The target is an SRPBCC domain-containing protein from the Terrabacteria group.

Target sequence: MTPVVLTHHVPAPPAAVYAAWTSAELLATWWWPHLPDTTYQIDARIGGSYRIRSEAAGIGARGRFTELDEPHRIGMTWIWETGEELSPEDTVTVDFGEQDGGTLVTVTHVVVTPGADTSGLRQGWSDVLARLGLLR

Starting nanobody, numbered sequentially along the chain: EVQLVESGGGLVQAGGSLRLSCAASGFLVSSYPMTWYRQAPGKEREWVAAIRRDGETYYADSVKGRFTISRDNSKNTVYLQMNSLKPEDTAVYYCNVFILRKGKPFGFYWGQGTQVTVSS

Backbone model:
């Protein structure tokens, strides 16, 4: 299994950045804000489910929280949606480390499909994370 | 290999019409949601319209009633008919697909874009 790893620096404390991943209200400010019909279902507890979905665009992500070590780490299972198709269940971890007066966010997405070309997945994460840097 | 090629952009007067094409290869346009986005200079990329596998269509409020997305499965092409164009529709228009293929390329794919310029 080959992980896709991205880092992104946010000029905010780890607790604030962690909250942006576990609150539907805050997710709406940076996760696909350009898709105004996007819905966010977040049950931020171990075993709790989450789903982010735009019916108009026919895209989404869903899964369950496997780790919630506030403000340091989030672990989750991850299934992409396109139309009615679902991806295999991957794992994603998000680490929040103090760096330079802010937070270094590290996303590690472990793709279970052998030999997958992950270039599009990497681009998708990069696009989403770019908007996260606008928090405050 | 997944490719998306947009065409049909150009300069048009306000109130005019254009039809954009998105020719796809490496996948069937009938198998996935297909989406048009646009990006004006200095602005964030904005969703415009989508067509679902079953043929249902969706539009951003700013274009609803003026733009129509459609597809021709025999040509593997998606279209955006843009009527009653306004200067604020000036942007580069991109088509996009999110593909889930077993064992091979998946994720977001974008075309190179086609420029639409609407003059008053």
């Amino acid at each position: 299994m080959t992980p896709v790893v991205l880092t992104h620096h946010v000029p905010a404390p780890p607790a604030a950045v962690y909250a942006a991943w576990t609150s539907a209200e805050l997710l709406a400010t940076w996760w696909w804000p350009h898709l105004p019909d996007t819905t966010y279902q977040i049950d931020a507890r171990i075993g709790g489910s989450y789903r982010i979905r735009s019916e108009a665009a026919g895209i989404g992500a869903r899964g369950r929280f496997t780790e919630l070590d506030e403000p340091h780490r989030i672990g989750m299972t991850w299934i992409w949606e396109t139309g009615e198709e679902l991806s295999p269940e991957d794992t994603v971890t998000v680490d929040f480390g103090e760096q330079d007066g802010g937070t270094l966010v590290t996303v590690t997405h472990v793709v279970v499909t052998p030999g997958a070309d992950t270039s599009g997945l990497r681009q998708g994460w990069s696009d989403v994370l770019a908007r996260l840097g606008l928090l405050r | 290999e997944v490719q998306l090629v947009e065409s049909g952009g150009g300069l048009v007067q306000a109130g005019g019409s254009l039809r954009l094409s998105c020719a796809a290869s490496g996948f069937l346009v009938s198998s996935y949601p297909m989406t048009w986005y646009r990006q004006a200079p200095g602005k964030e990329r904005e969703w415009v319209a989508a067509i679902r596998r079953d043929g249902e269509t969706y539009y951003a409020d700013s274009v609803k009633g003026r733009f129509t997305i459609s597809r021709d499965n025999s040509k593997n092409t998606v279209y955006l008919q843009m009527n009653s164009l306004k200067p604020e529709d000036t942007a580069v228009y991109y088509c996009n697909v999110f593909i889930l293929r077993k064992g091979k390329p998946f994720g977001f794919y974008w075309g190179q874009g086609t420029q639409v310029t609407v003059s008053s």

All structures and binding effects described here were computed rather than measured.

## Variant 1: F98Y

F98Y, in the binder's CDR3, lowered predicted affinity. The phenylalanine had rested against target I59, W80 and T82, with a backbone hydrogen bond to T82. The variant could not be placed reliably, so it is only an inference that tyrosine's hydroxyl suited these largely nonpolar surroundings poorly. The starting sequence remained the working design.

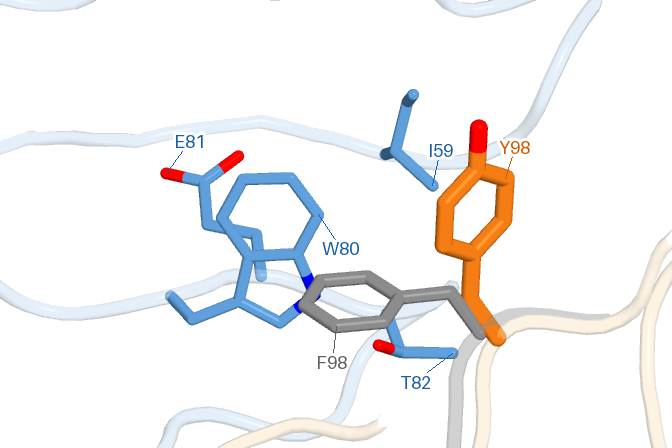
F98Y beside target I59, W80 and T82, with the old side chain gray, the new one orange and target residues blue. In every panel, a dashed line is a polar contact in that particular model; the description keeps to bonds found in a majority of the models.

## Variant 2: Y32F

The CDR1 substitution Y32F gave a better predicted binder and was carried forward. Both rings lay against target T82, so the contacts do not explain the gain. Removing the hydroxyl may have spared a polar group the cost of partial burial.

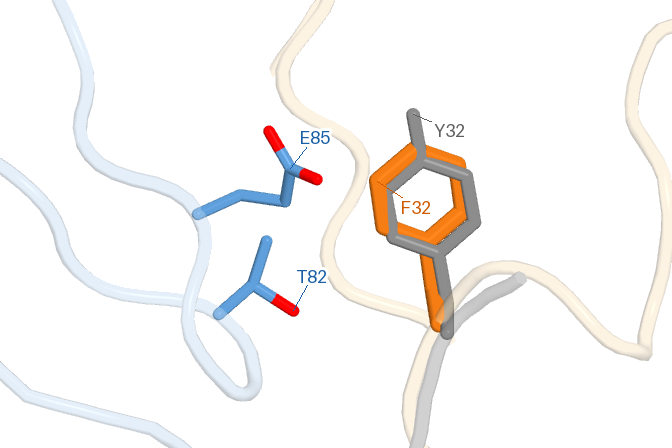
Y32F with target T82 and E85.

## Variant 3: R52K

With R52K in CDR2, the nanobody was far less likely to bind, by the model. The arginine had formed salt bridges with target E55 and E84, hydrogen-bonded to the E55 backbone and touched G58, despite the nearby positive charge of target R53. No dependable pose emerged for lysine. It keeps the charge, but its single amino group probably cannot span as many partners as arginine's broad guanidinium group.

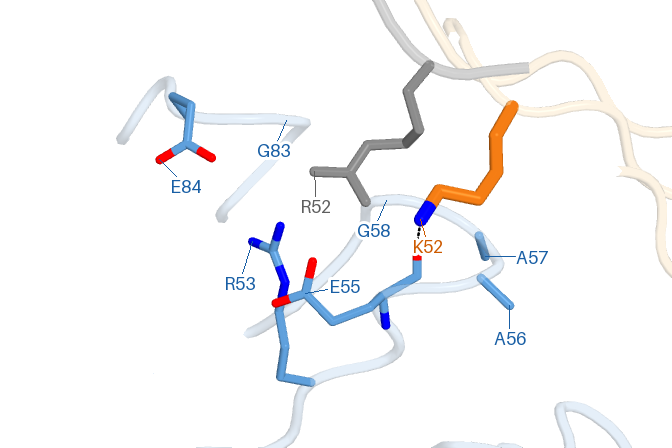
R52K among target R53, E55, G58 and E84.

## Variant 4: L100I and G107Q

Together, the CDR3 substitutions L100I and G107Q were expected to hurt greatly. Binder L100 had nestled among target W80, E81, T82, E85, L86 and S87, while binder G107 only grazed target G120 and L121. The new contacts were uncertain, and neither substitution could be blamed alone.

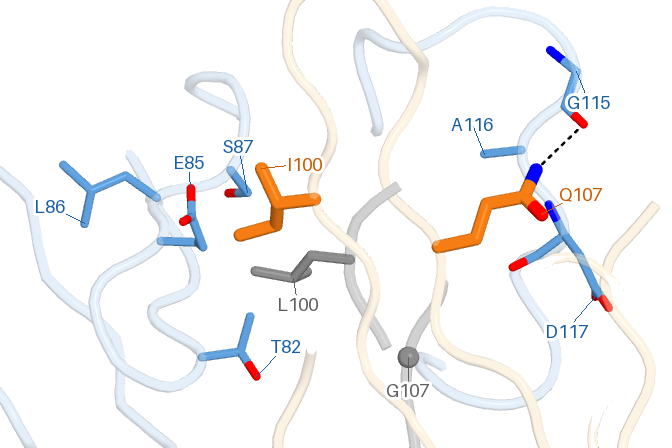
L100I and G107Q with target T82, E85, L86, S87, A116 and D117.

## Variant 5: P33T and L100I

Pairing P33T in CDR1 with L100I made a much poorer predicted binder, with no trustworthy pose. The proline had fitted against target G58, T82 and G83. Threonine gives up that rigid ring, while isoleucine moves leucine's branch closer to the backbone. Either change might have spoiled a close fit.

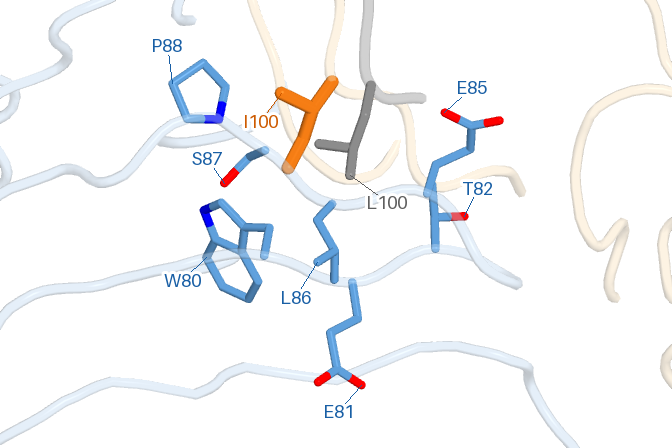
L100I near target W80, T82 and L86, with the variant laid onto the earlier design's pose.

## Variant 6: F32H and L100I

Predicted affinity was far lower with F32H and L100I. Histidine put a more polar ring where binder F32 had met target T82, though its own placement was unresolved. All three variants containing L100I had now fared badly, which cast suspicion on isoleucine without isolating its effect.

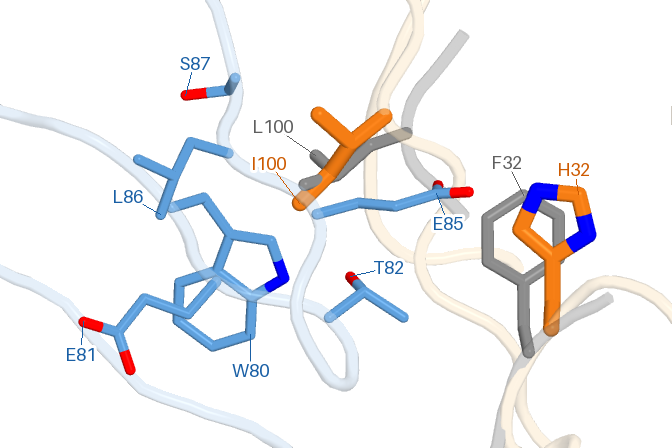
F32H and L100I beside target W80, T82, E85 and L86.

## Variant 7: G107Q and F108I

Combining G107Q and F108I in CDR3 produced a far better predicted binder, which became the working design. Where glycine had hardly reached the target, glutamine hydrogen-bonded to target S119 and to the backbones of D117 and G120. Binder F108 had contacted target I59, W80 and G124 and shared a backbone-to-backbone hydrogen bond with G120; the smaller isoleucine leaned on target Q123 instead.

Contacts shifted elsewhere too. Binder Y58 reached target E55, binder P105 reached target L121, and binder G103 gained a backbone hydrogen bond to target T113. Meanwhile, binder Y37 parted from target H34, and binder F98 from target E81 and T82.

Glutamine's amide both donates and accepts hydrogen bonds, which plausibly suited the start of this target helix. However, G107Q had also been present in variant 4, and neither substitution was tested alone, so the gain belongs to the pair.

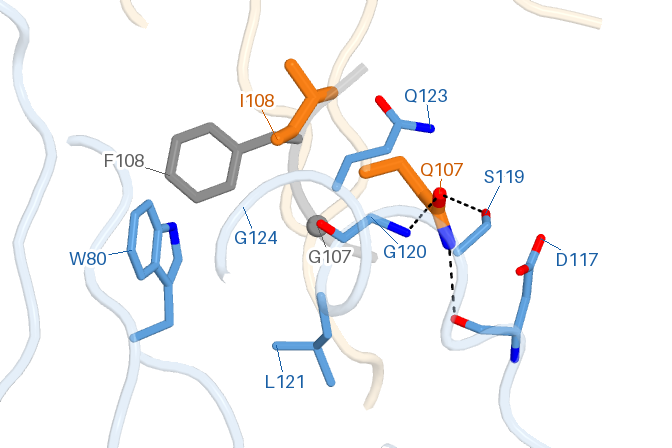
G107Q and F108I with target W80, D117, S119, G120 and Q123.

## Variant 8: L100Q

On its own, L100Q lowered predicted affinity sharply. In the new working design, the leucine lay against target T82, E85, L86 and S87, whereas the glutamine variant had no reliable placement. Although several of those neighbours are polar, their carbon atoms offer a packing surface that leucine's shape and nonpolar character probably matched better.

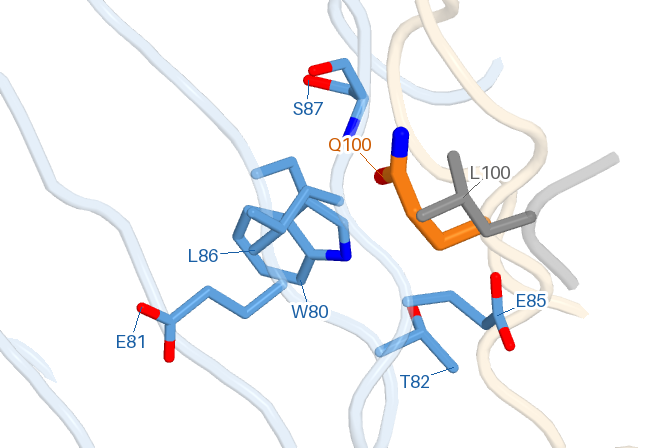
L100Q near target T82, E85, L86 and S87, overlaid on the earlier design's pose.

## Variant 9: F98L and G103H

The model rated the CDR3 pair F98L and G103H much less likely to bind, and left its pose uncertain. Leucine removed the aromatic ring that had met target I59 and W80. Histidine added bulk at a glycine whose backbone had bonded to target T113. Lost packing, a restricted loop or both could have been responsible.

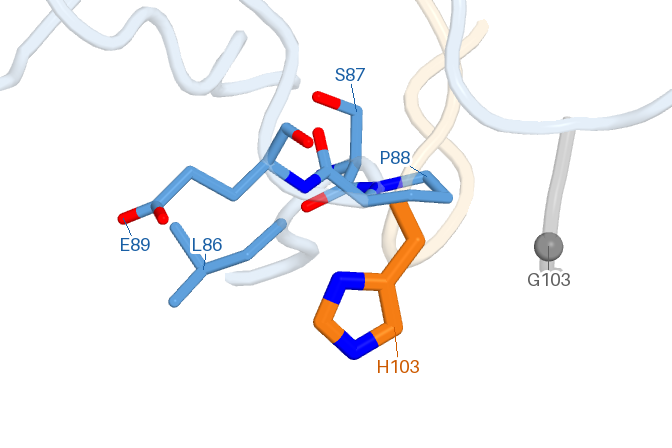
G103H near target L86, S87, P88 and E89, overlaid on the earlier design's pose.

## Variant 10: R53H and Y58W

Two substitutions in the binder's CDR2, R53H and Y58W, were together expected to hurt badly. Binder R53 had formed a salt bridge with target E85, which a mostly neutral histidine would struggle to keep. Binder Y58 had rested on target E55 and A56, where tryptophan may have been too large. Without a dependable structure or separate tests, both explanations remained tentative.

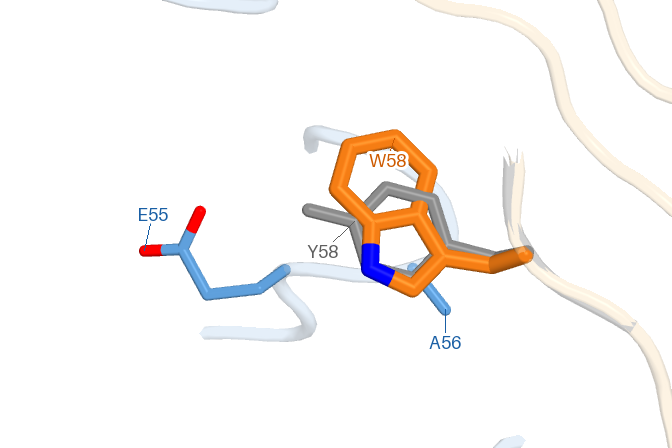
Y58W beside target E55 and A56, overlaid on the earlier design's pose.

## Variant 11: F32T

F32T left predicted affinity about the same, and the working design kept F32. The phenylalanine had sat against target T82, which threonine only brushed. That contact apparently contributed little in this background, and an aromatic ring was not essential.

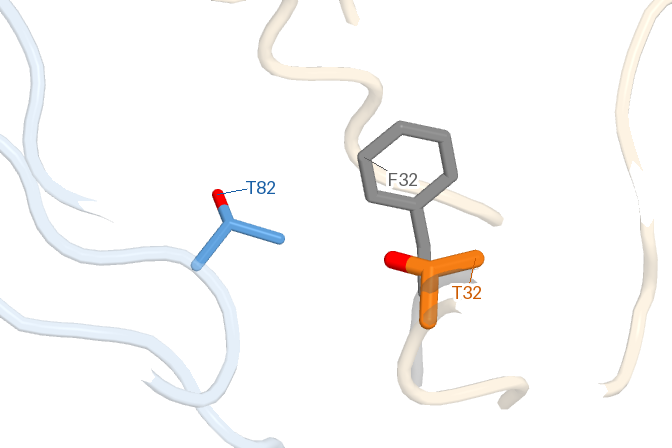
F32T next to target T82.

## Variant 12: Y58F and F98R

A much poorer predicted binder resulted from Y58F with F98R. The first removed a hydroxyl from the ring beside target E55 and A56; the second introduced a charge where phenylalanine had met target I59 and W80. Burying that charge seems the likelier problem, given the setback with F98Y, but the effects were not separated and the new contacts were unclear.

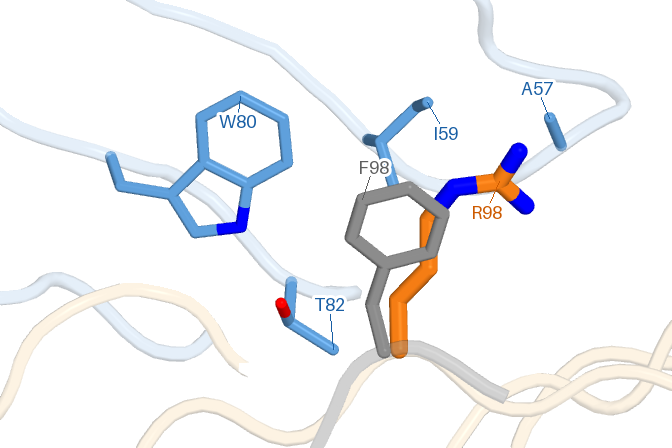
F98R near target A57, I59, W80 and T82, overlaid on the earlier design's pose.

## Variant 13: F32L and R52K

F32L and R52K together made the nanobody less likely to bind, by the model. Leucine scarcely reached target T82, and binder P33 lost its contact with that residue. Lysine, still close to target R53, preserved the salt bridge and backbone hydrogen bond to target E55 and the contact with G58, but lost the bridge to E84. Since position 32 had tolerated threonine and R52K alone had been unfavorable, the missing bridge is a reasonable suspect.

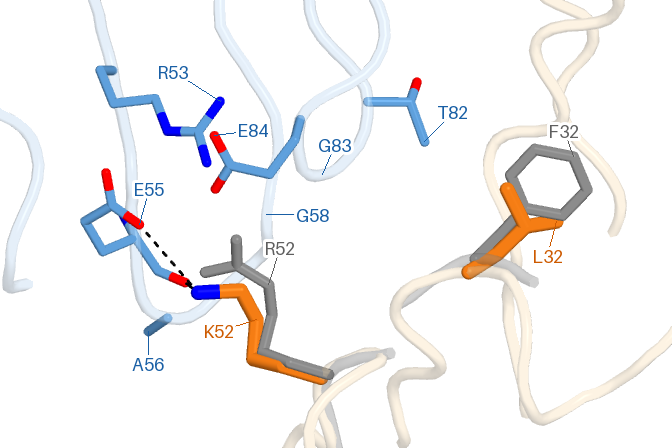
F32L and R52K with target R53, E55, G58, T82 and E84.

## Variant 14: R53Y and L100H

Predicted affinity fell steeply when the binder carried R53Y and L100H. Tyrosine removed the charge that had paired with target E85, and histidine replaced the leucine lying along target T82, E85, L86 and S87 with a flat, polar ring. No convincing pose was found, and either loss could have mattered.

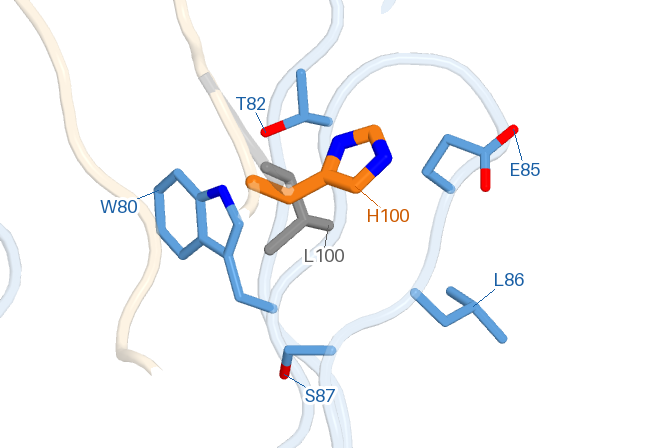
L100H near target T82, E85, L86 and S87, overlaid on the earlier design's pose.

## Variant 15: R52Y

The single substitution R52Y was expected to hurt severely. Tyrosine's placement was uncertain, but a neutral ring cannot reproduce arginine's salt bridges to target E55 and E84. Taken with the lysine results, this suggested that the site favored both positive charge and arginine's reach.

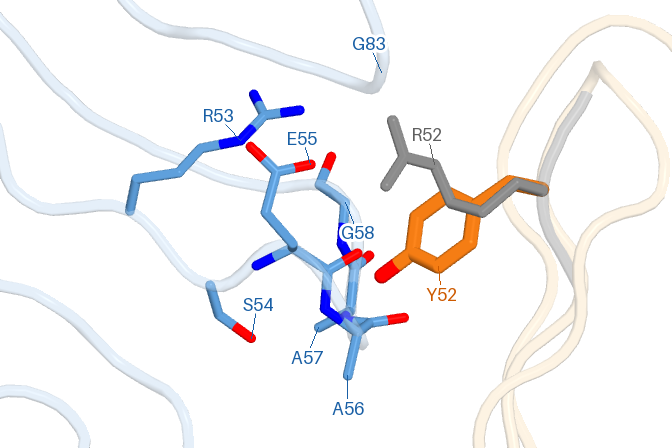
R52Y near target R53, E55 and G58, overlaid on the earlier design's pose.

## Variant 16: R52W and K104F

R52W combined with K104F in CDR3 gave a far poorer predicted binder that could not be positioned with confidence. Binder K104 had only skimmed target S87 and P88, whereas tryptophan removed the charge that engaged target E55 and E84. Earlier results point toward position 52, although a cost from K104F could not be excluded.

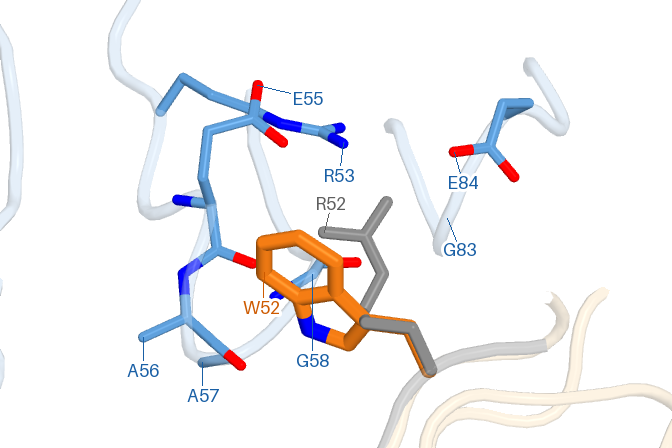
R52W near target R53, E55, G58 and E84, overlaid on the earlier design's pose.

## The final design

The best design overall was variant 7, carrying Y32F, G107Q and F108I. Its predicted affinity was far higher than that of the starting nanobody, and its interface was modelled with confidence.

Final sequence: EVQLVESGGGLVQAGGSLRLSCAASGFLVSSFPMTWYRQAPGKEREWVAAIRRDGETYYADSVKGRFTISRDNSKNTVYLQMNSLKPEDTAVYYCNVFILRKGKPFQIYWGQGTQVTVSS

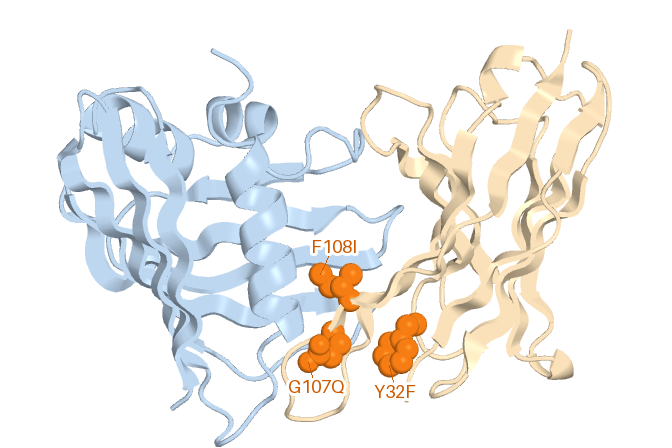
The whole final complex, with the target pale blue, the binder pale orange and side chains that differ from the start as orange spheres.

## What the predictions favor

The clearest preferences, each backed by a single substitution, are at binder positions 52, 98 and 100. The predictions favor arginine at 52 to bridge target E55 and E84, phenylalanine at 98 against target I59 and W80, and leucine at 100 along target T82 and E85 through S87. They also favor glutamine at 107 and isoleucine at 108 as a pair, supplying hydrogen bonds around target D117 through G120 and packing against Q123.

Binder P33, R53, Y58 and G103 are sensible to keep, though each was changed only alongside another residue. Binder E44, paired with target R131, and the nonpolar W47, P105 and F106 also lined the interface but went untested. Position 32 appears more forgiving: phenylalanine was preferred to tyrosine, and threonine later did about as well as phenylalanine.

The predictions argue against lysine or aromatic rings at 52 and against added polarity at 98 or 100. At these positions, even conservative-looking substitutions such as R52K and F98Y were expected to hurt.